Mutating a nanobody against a thioesterase-like protein

The target was a fluoroacetyl-CoA-specific thioesterase-like domain-containing protein from Carnobacteriaceae.

Target sequence: MFNTYEKIFTVKESETAEAVGSGSVPVLSTPHMIAYMENTAMDLISEELNETDTSVGVLINVNHLAPTAVNKVVSVEAKQTDKSGKEYTYEIKAYVDEKLIGKATHKRMIVDKEEFMKK

Starting nanobody, numbered sequentially along the chain: ELQLVESGGGLVQAGGSLTVSCAASGSTFSIYLMGWSRQAPGKERELVAEITRRGSTNYADTVKGRFTISRDNAKNTLYLQMNSLKPEDTAMYYCAARLPTRSPDKPSIYWGQGTQVTVSG

Predicted complex (target, then binder):
């Protein structure tokens, strides 16, 4: 029924660029900001799934716009902007307080769990 | 448990304006994603507008530019200002709330009982 979902994440030391090897600075890594974004979209699409289905991410195009320190609270909003068959398109924004720290276009596909795992 | 009660529906002439309200009680209003849906006779329920905890809004294409959703967290109240009303806007209007954390013991969406809006031509 809703086309938008919002989640809150607190940045952990294990999620920094330094910790995951994607950079040398102890701020939220781009890969983990993406993980927050995908998790938010995954929860939104979960309302469309039956018991045998799951969703998989098939595209993400992201801009990481600002650094975020450990222990900061990131608010992520995912908005469904299109649906074509089993493919769903999202616009995703991440904030610290009122500051936009990242944005993405993301696509997810509904797939049968068993069929997907066979491949 | 969150309770949602709509009010402000009624009969209005085409081209007119109306505000419907939704009063929330029994839980902390400010943590919910809020929205309005509507159902016309013989039609499926459709999303009209939604507003996030942060105040970001989303509208159905059929109401963009005519309807405005807003929330007052201090008053635990959700609003829908409807302008330039058309006969096609005639429907039962439902307040809805989505809890950000899903629980198998609770519904993912809480609904009000609805308020009727009738637009005569």
């Amino acid at each position: 029924m809703f086309n938008t979902y919002e989640k809150i994440f607190t940045v952990k030391e294990s999620e920094t660029a330094e910790a995951v090897g994607s950079g040398s600075v102890p701020v939220l890594s781009t890969p983990h900001m993406i993980a927050y974004m995908e998790n938010t979209a995954m929860d939104l699409i979960s309302e469309e799934l039956n018991e045998t289905d799951t969703s998989v991410g098939v595209l993400i195009n992201v801009n990481h716009l600002a650094p975020t320190a450990v222990n900061k609270v990131v608010s992520v909003e995912a908005k469904q902007t299109d649906k074509s068959g089993k493919e769903y398109t999202y616009e995703i924004k991440a904030y610290v307080d009122e500051k936009l720290i990242g944005k993405a276009t993301h696509k997810r596909m509904i797939v049968d769990k068993e069929e997907f795992m066979k491949k | 448990e969150l309770q949602l009660v709509e009010s402000g529906g009624g009969l209005v002439q085409a081209g007119g304006s109306l505000t419907v309200s939704c009063a929330a009680s029994g839980s902390t209003f400010s943590i919910y994603l809020m929205g309005w849906s509507r159902q016309a006779p013989g039609k499926e329920r459709e999303l009209v507008a939604e507003i996030t905890r942060r105040g970001s809004t989303n509208y159905a294409d059929t109401v963009k530019g005519r309807f405005t959703i807003s929330r007052d967290n201090a008053k635990n109240t959700l609003y829908l200002q409807m302008n330039s009303l058309k006969p096609e806007d005639t429907a039962m209007y439902y307040c809805a709330a989505r809890l950000p954390t899903r629980s198998p013991d609770k519904p993912s969406i809480y609904w009000g009982q609805g308020t009727q809006v009738t637009v005569s031509g």

All structures and binding changes described here were computed, and none was measured.

Mutant 1. In terms of predicted binding, L33W with R98K and I109L was a step backward from the starting design. All three original side chains had rested against the target's F2, and R98 had also formed a salt bridge with target E47. The mutant could not be placed reliably, so crowding by tryptophan and the shorter reach of lysine were only possible causes. The starting design remained the running best.

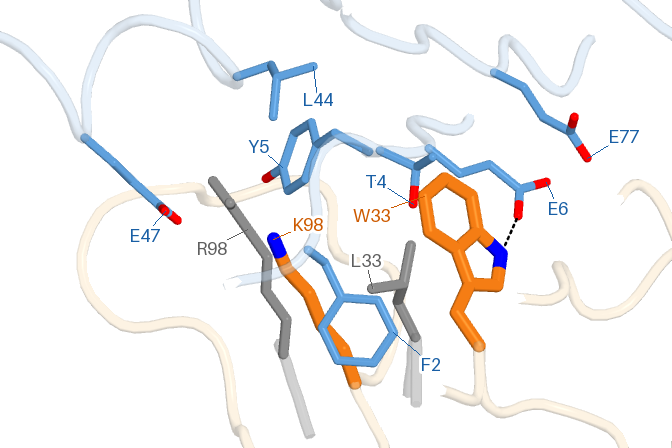
Binder mutations R98K and L33W, with old side chains gray, new ones orange, and target residues, including F2, T4, Y5 and E47, blue. Each close-up shows one of several predicted models, with close polar atoms joined by dashes; only those that persist from model to model count as bonds in the text.

Mutant 2. The binder bearing E50H, R102N and S108N was predicted to stick to the target far worse than the running best. In CDR2, E50 had hydrogen-bonded to the backbone of target N3 and T4, a job well suited to a carboxylate. In CDR3, R102 had bonded to target S46, while S108 had no stable partner. Losing the glutamate was a plausible cause, but the mutant's binding geometry was uncertain and the mutations could not be separated.

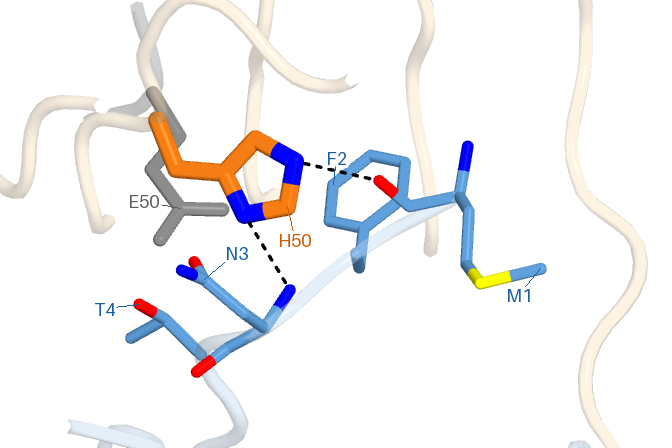
E50H beside target M1, F2, N3 and T4.

Mutant 3. Following S103R, the binder was expected to bind about as strongly as before. Neither serine nor arginine at this CDR3 position made a lasting contact, so the added charge apparently went unused in this design. The mutation was not kept.

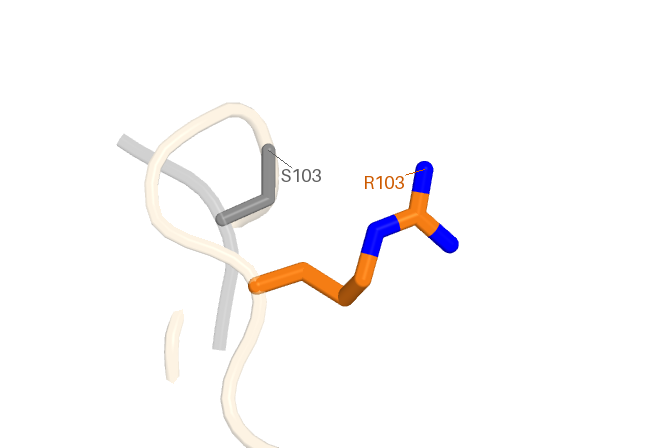
S103R, with no target residue near enough to draw.

Mutant 4. For the S56K mutant, the computed affinity declined. The small hydroxyl of S56, in CDR2, had hydrogen-bonded to target E77. Lysine might seem a natural partner for that acid, but it may have been too long for the spot. No dependable structure emerged to check this, and serine stayed.

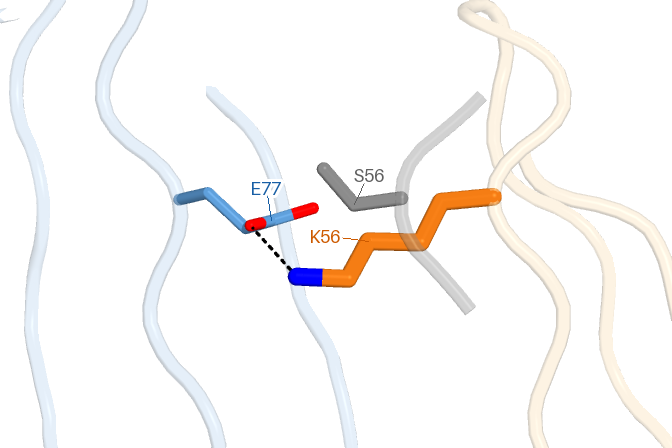
S56K beside target E77.

Mutant 5. On this prediction, T52H made binding essentially no different. Histidine preserved this CDR2 position's hydrogen bond and packing with target E77 and added a bond to target E6. The binder's neighboring R53 and R54 gained salt bridges but lost packing, suggesting an even trade. Threonine was retained.

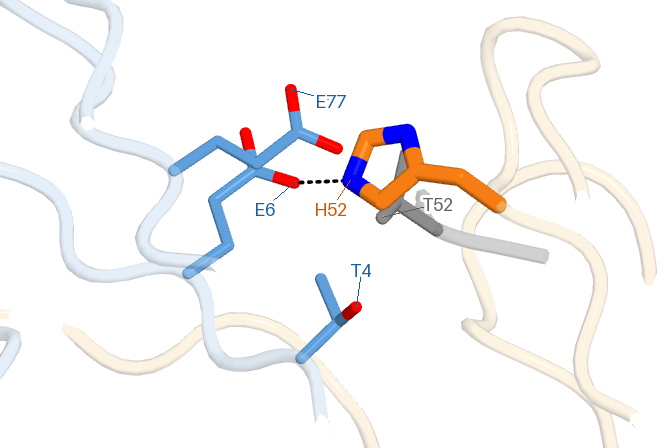
T52H near target T4, E6 and E77.

Mutant 6. In terms of modelled binding, S56R was a step backward from the running best. Arginine lay against target E77 and Y95 and formed a salt bridge with E98, but binder positions 52 and 56 both lost their hydrogen bonds to target E77. Together with S56K, this suggested that a long basic side chain fitted here less well than serine, despite the acids nearby.

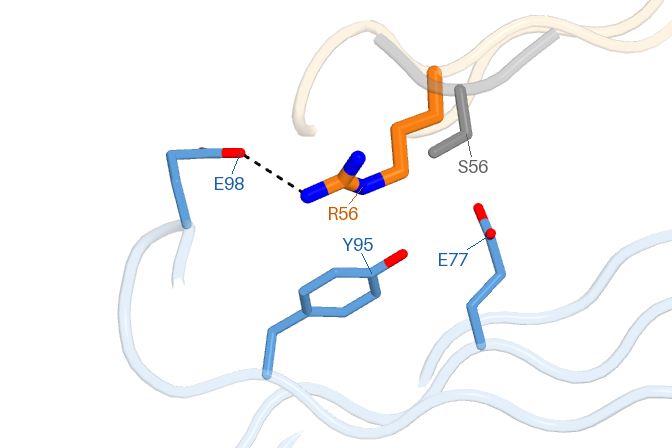
S56R near target E77, Y95 and E98.

Mutant 7. The binder bearing G35R was predicted to hold the target far less well than the running best. This CDR1 glycine had only grazed target F2, and the mutant yielded no trustworthy complex. Having no side chain, glycine probably left room that the target needed and that arginine would have filled.

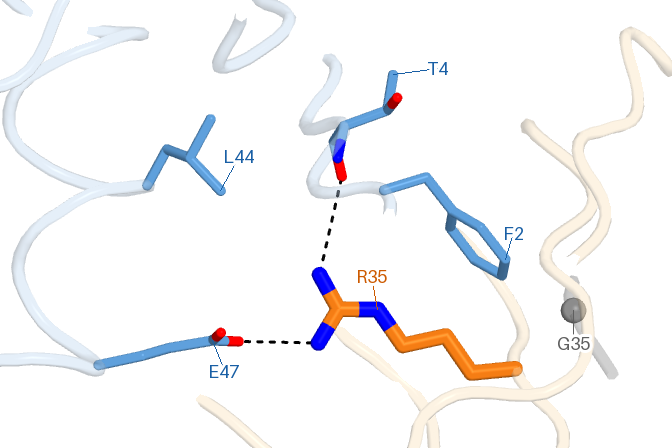
G35R near target F2, T4, L44 and E47.

Mutant 8. Following R54Y, the modelled binder bound about as strongly as before. Salt bridges from this CDR2 position to target E77 and E98 gave way to a hydrogen bond with target S75 and packing against E98, while contact with target Y95 survived. Elsewhere, CDR3 gained contacts as binder S56 and N58 lost hydrogen bonds. The changes seemed to cancel, and arginine stayed.

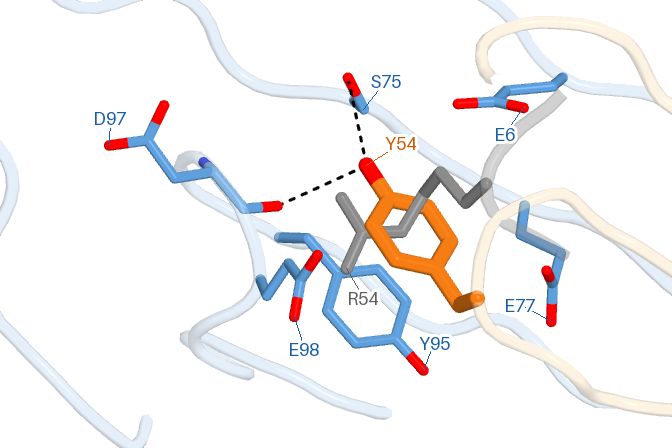
R54Y among target S75, E77, Y95, D97 and E98.

Mutant 9. For the I109D mutant, the predicted affinity improved greatly. Isoleucine, late in CDR3, had lain against target M1 and F2, whereas aspartate kept only F2. Elsewhere, binder L47 reached target F2, and binder R53 and R54 gained salt bridges to target E98 and E6, respectively, though CDR2 also lost some contacts. The interface may have settled more favorably, but the local contacts did not explain so large a gain. This mutant became the running best.

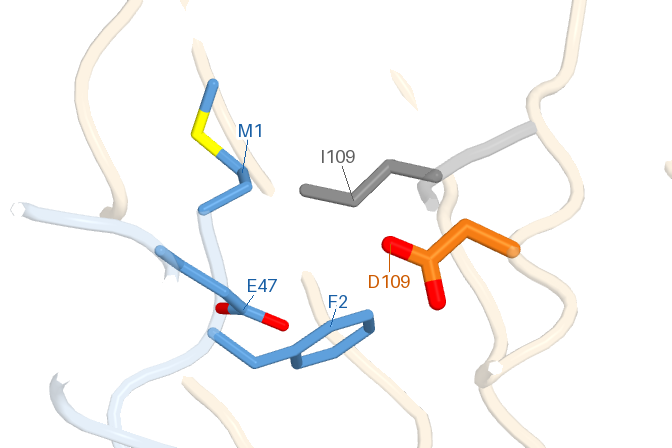
I109D near target M1, F2 and E47.

Mutant 10. On this prediction, D109S made binding much weaker. Serine scarcely reached target F2, and the binder's L47 lost its packing against the same ring. Being small and polar was evidently not enough at position 109, which pointed to the charge or shape of aspartate. D109 was kept.

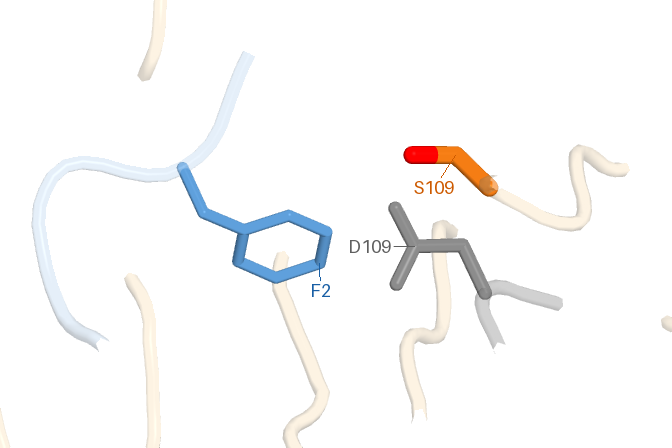
D109S beside target F2.

Mutant 11. In terms of computed binding, L33Y was neither a gain nor a loss relative to the running best. Leucine in CDR1 had touched target F2 and T4. Tyrosine kept T4 and hydrogen-bonded to target E6 and E77, but both it and binder L47 were no longer packed against F2. New polar contacts seemingly just paid for lost hydrophobic ones, and leucine stayed.

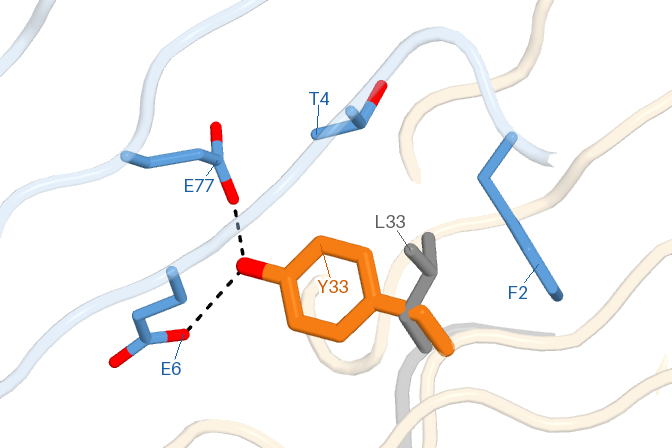
L33Y among target F2, T4, E6 and E77.

Mutant 12. The binder bearing S108E was expected to stick to the target about as well as the running best. Neither residue engaged the target consistently, so an acid here, although next to the binder's D109, appeared to have nothing to act on. The running best was unchanged.

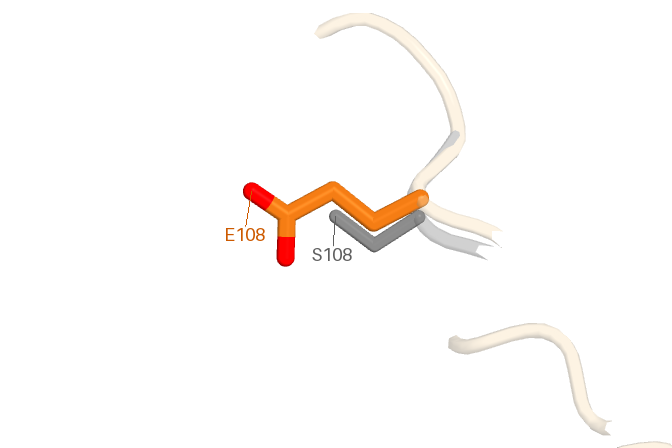
S108E, with no target residue within drawing distance.

Mutant 13. Following L33M, T101R and P107Y, the binder was predicted to bind more weakly. Methionine preserved leucine's contacts, and tyrosine added hydrogen bonds to target Y5 and E47. However, T101 had bonded to target Y5 and paired backbone to backbone with target E6 and I8, and arginine retained only the I8 bond. Disturbed pairing or the loss of proline's rigidity could have outweighed the additions, though no single mutation could be blamed.

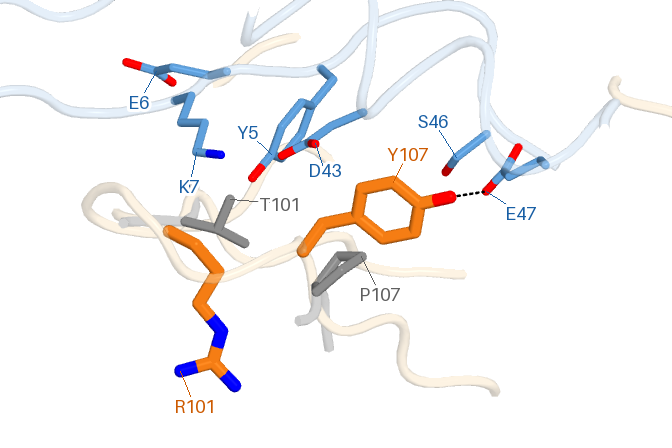
T101R and P107Y near target Y5, E6, D43 and E47.

Mutant 14. For the T101G mutant, the modelled affinity improved. Glycine gave up the hydrogen bond to target Y5 but kept both backbone bonds to target E6 and I8. Further along CDR3, the K106 backbone now bonded to target Y5, and P107 settled against the target's helical D43 and E47. Removing the side chain may have let the loop fit more closely. T101G joined I109D in the running best.

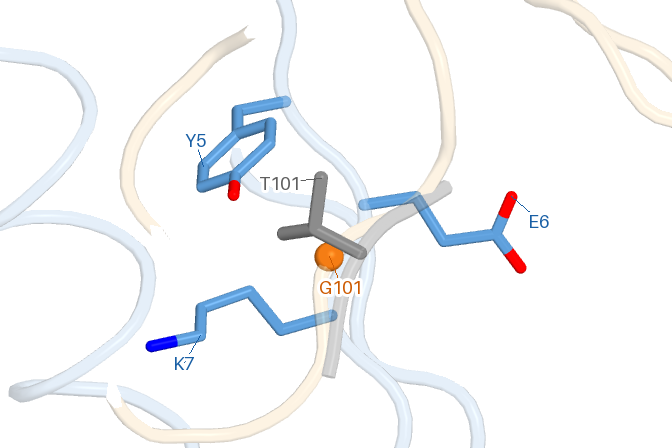
T101G beside target Y5, E6 and K7.

Mutant 15. On this prediction, E50H with R54Y and K106I made binding much weaker. Histidine lost the glutamate's bonds to target T4 and the N3 backbone. Tyrosine forfeited salt bridges to target E6, E77 and E98, and isoleucine the one to target D43. R54Y alone had been neutral in an earlier design, while both mutants containing E50H fell sharply, which cast suspicion on E50H without isolating it.

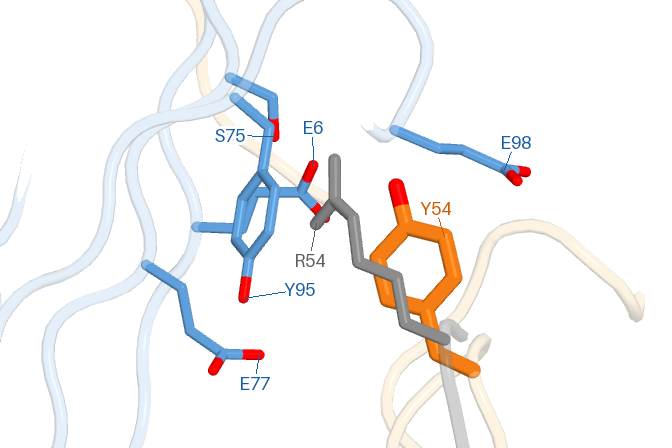
R54Y near target E6, S75, E77, Y95 and E98.

Mutant 16. In terms of predicted binding, A97M with R98N and R102V was a large step backward from the running best. Asparagine still lay against target F2 and Y5 but lacked arginine's salt bridge to target E47 and its bond to the T4 backbone. Valine only brushed target I8, and methionine added no real contact. The binder's K106 also lost its hold on target Y5 and D43, suggesting a wider loosening of CDR3.

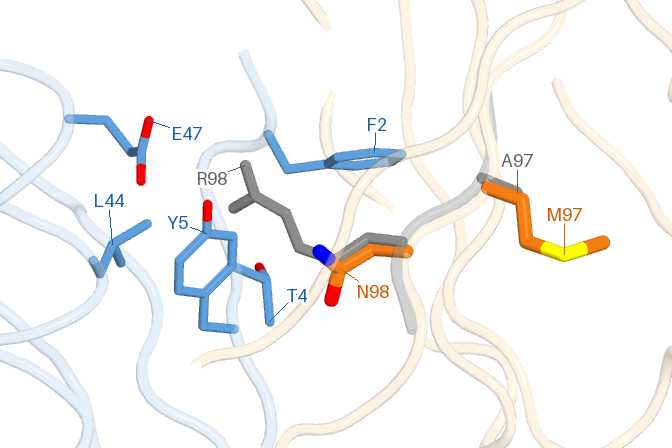
R98N and A97M near target F2, T4, Y5 and E47.

Mutant 17. The binder bearing D105T was computed to stick to the target worse than the running best. The backbone of D105 had hydrogen-bonded to target Y5 and K7, whereas threonine made only glancing contact with Y5. The adjacent binder residues K106 and P107 both let go of target D43. Because aspartate had bonded through its backbone, its side chain probably helped indirectly, by shaping the loop.

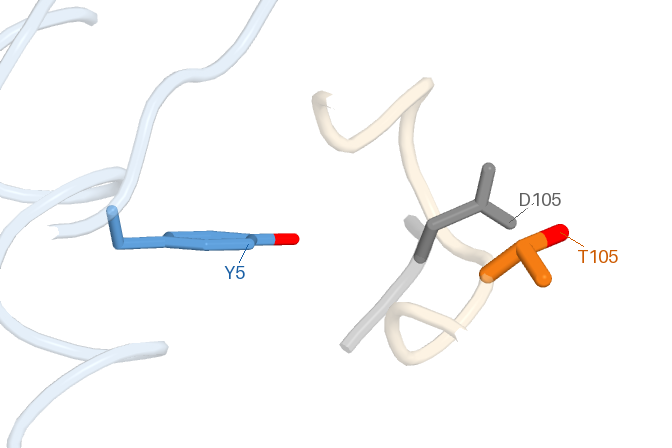
D105T beside target Y5.

Mutant 18. Following T28S, N58D and K106G, the binder was expected to bind about as strongly as before. Position 28, in CDR1, had no regular partner either way. Aspartate at 58 gained a salt bridge with target K79 and a hydrogen bond to target N3, while glycine at 106 lost the bridge to target D43 and the bond to Y5. These effects may have offset each other, and none of the mutations was carried forward.

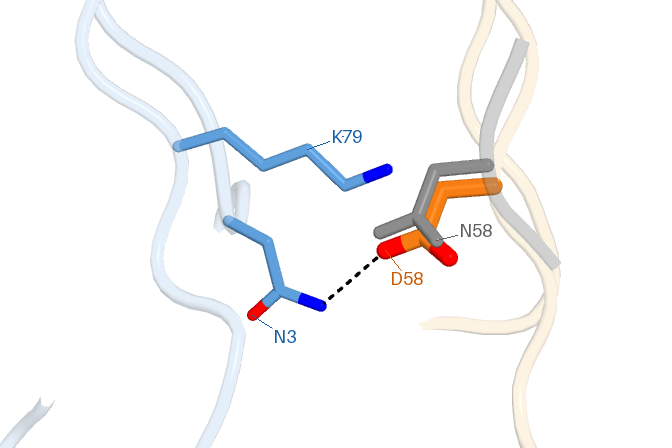
N58D near target N3 and K79.

Mutant 19. For the mutant combining S103R, P104L and S108E, the predicted affinity improved. Where serine had merely skimmed the surface, R103 lay along target F9 and K12, hydrogen-bonded to target K7 and the T10 backbone, and formed a salt bridge with target E15, despite the like charge of K12. Binder L104 and E108 made little or no contact. S103R and S108E had each been neutral alone, so the arginine's new reach may have depended on the intervening mutations or on its two companions. All three were kept.

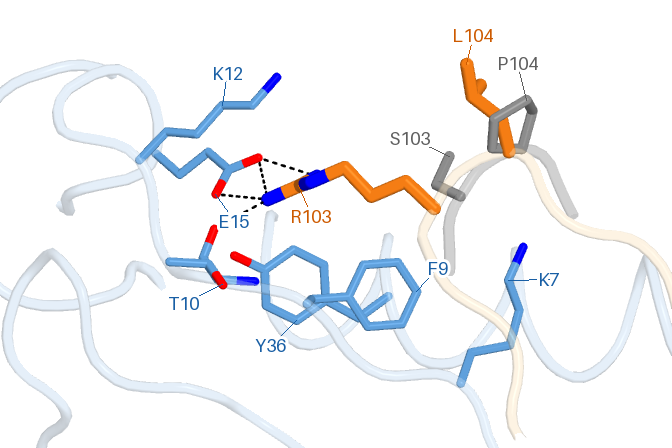
S103R and P104L near target K7, F9, T10, K12 and E15.

The best design overall was mutant 19, which carried T101G, S103R, P104L, S108E and I109D, all in CDR3. It was predicted to bind far better than the starting nanobody, and its interface was modelled with confidence.

Final sequence: ELQLVESGGGLVQAGGSLTVSCAASGSTFSIYLMGWSRQAPGKERELVAEITRRGSTNYADTVKGRFTISRDNAKNTLYLQMNSLKPEDTAMYYCAARLPGRRLDKPEDYWGQGTQVTVSG

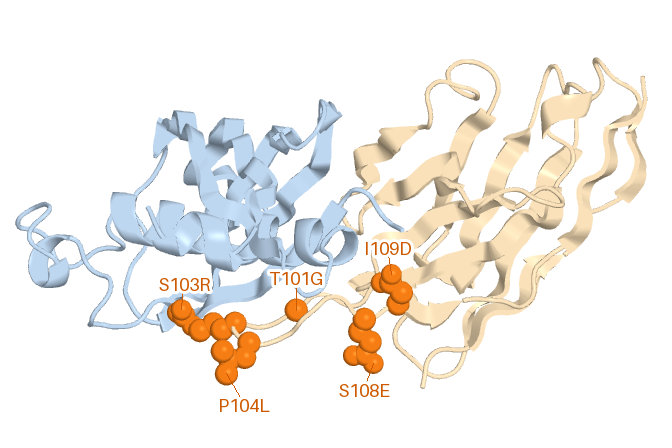
The whole final complex, with the target pale blue, the binder pale orange and side chains that differ from the start as orange spheres.

The predictions favored a binder that enclosed the target's F2, using L33, L47, E50, A96, R98 and D109. Aspartate was clearly preferred at 109, for reasons the contacts left open. The models also appeared to favor glutamate at 50, to bond with target N3 and T4, and arginine at 98, to reach target E47, although those positions were only changed in combination.

Along the target strand from Y5 to I8, the predictions favored backbone hydrogen bonds from CDR3, with glycine at 101 and aspartate at 105. Binder K106 and P107 met the target helix at D43 and E47, and in the final loop an arginine at 103 reached target E15. Binder R53 and R54 complemented the target's acidic E6, E77 and E98, though tyrosine at 54 was tolerated on its own.

The predictions disfavored arginine in place of the binder's G35, long basic side chains at 56, threonine at 105 and serine in place of D109. New hydrogen bonds and salt bridges often brought no predicted gain when they displaced existing contacts.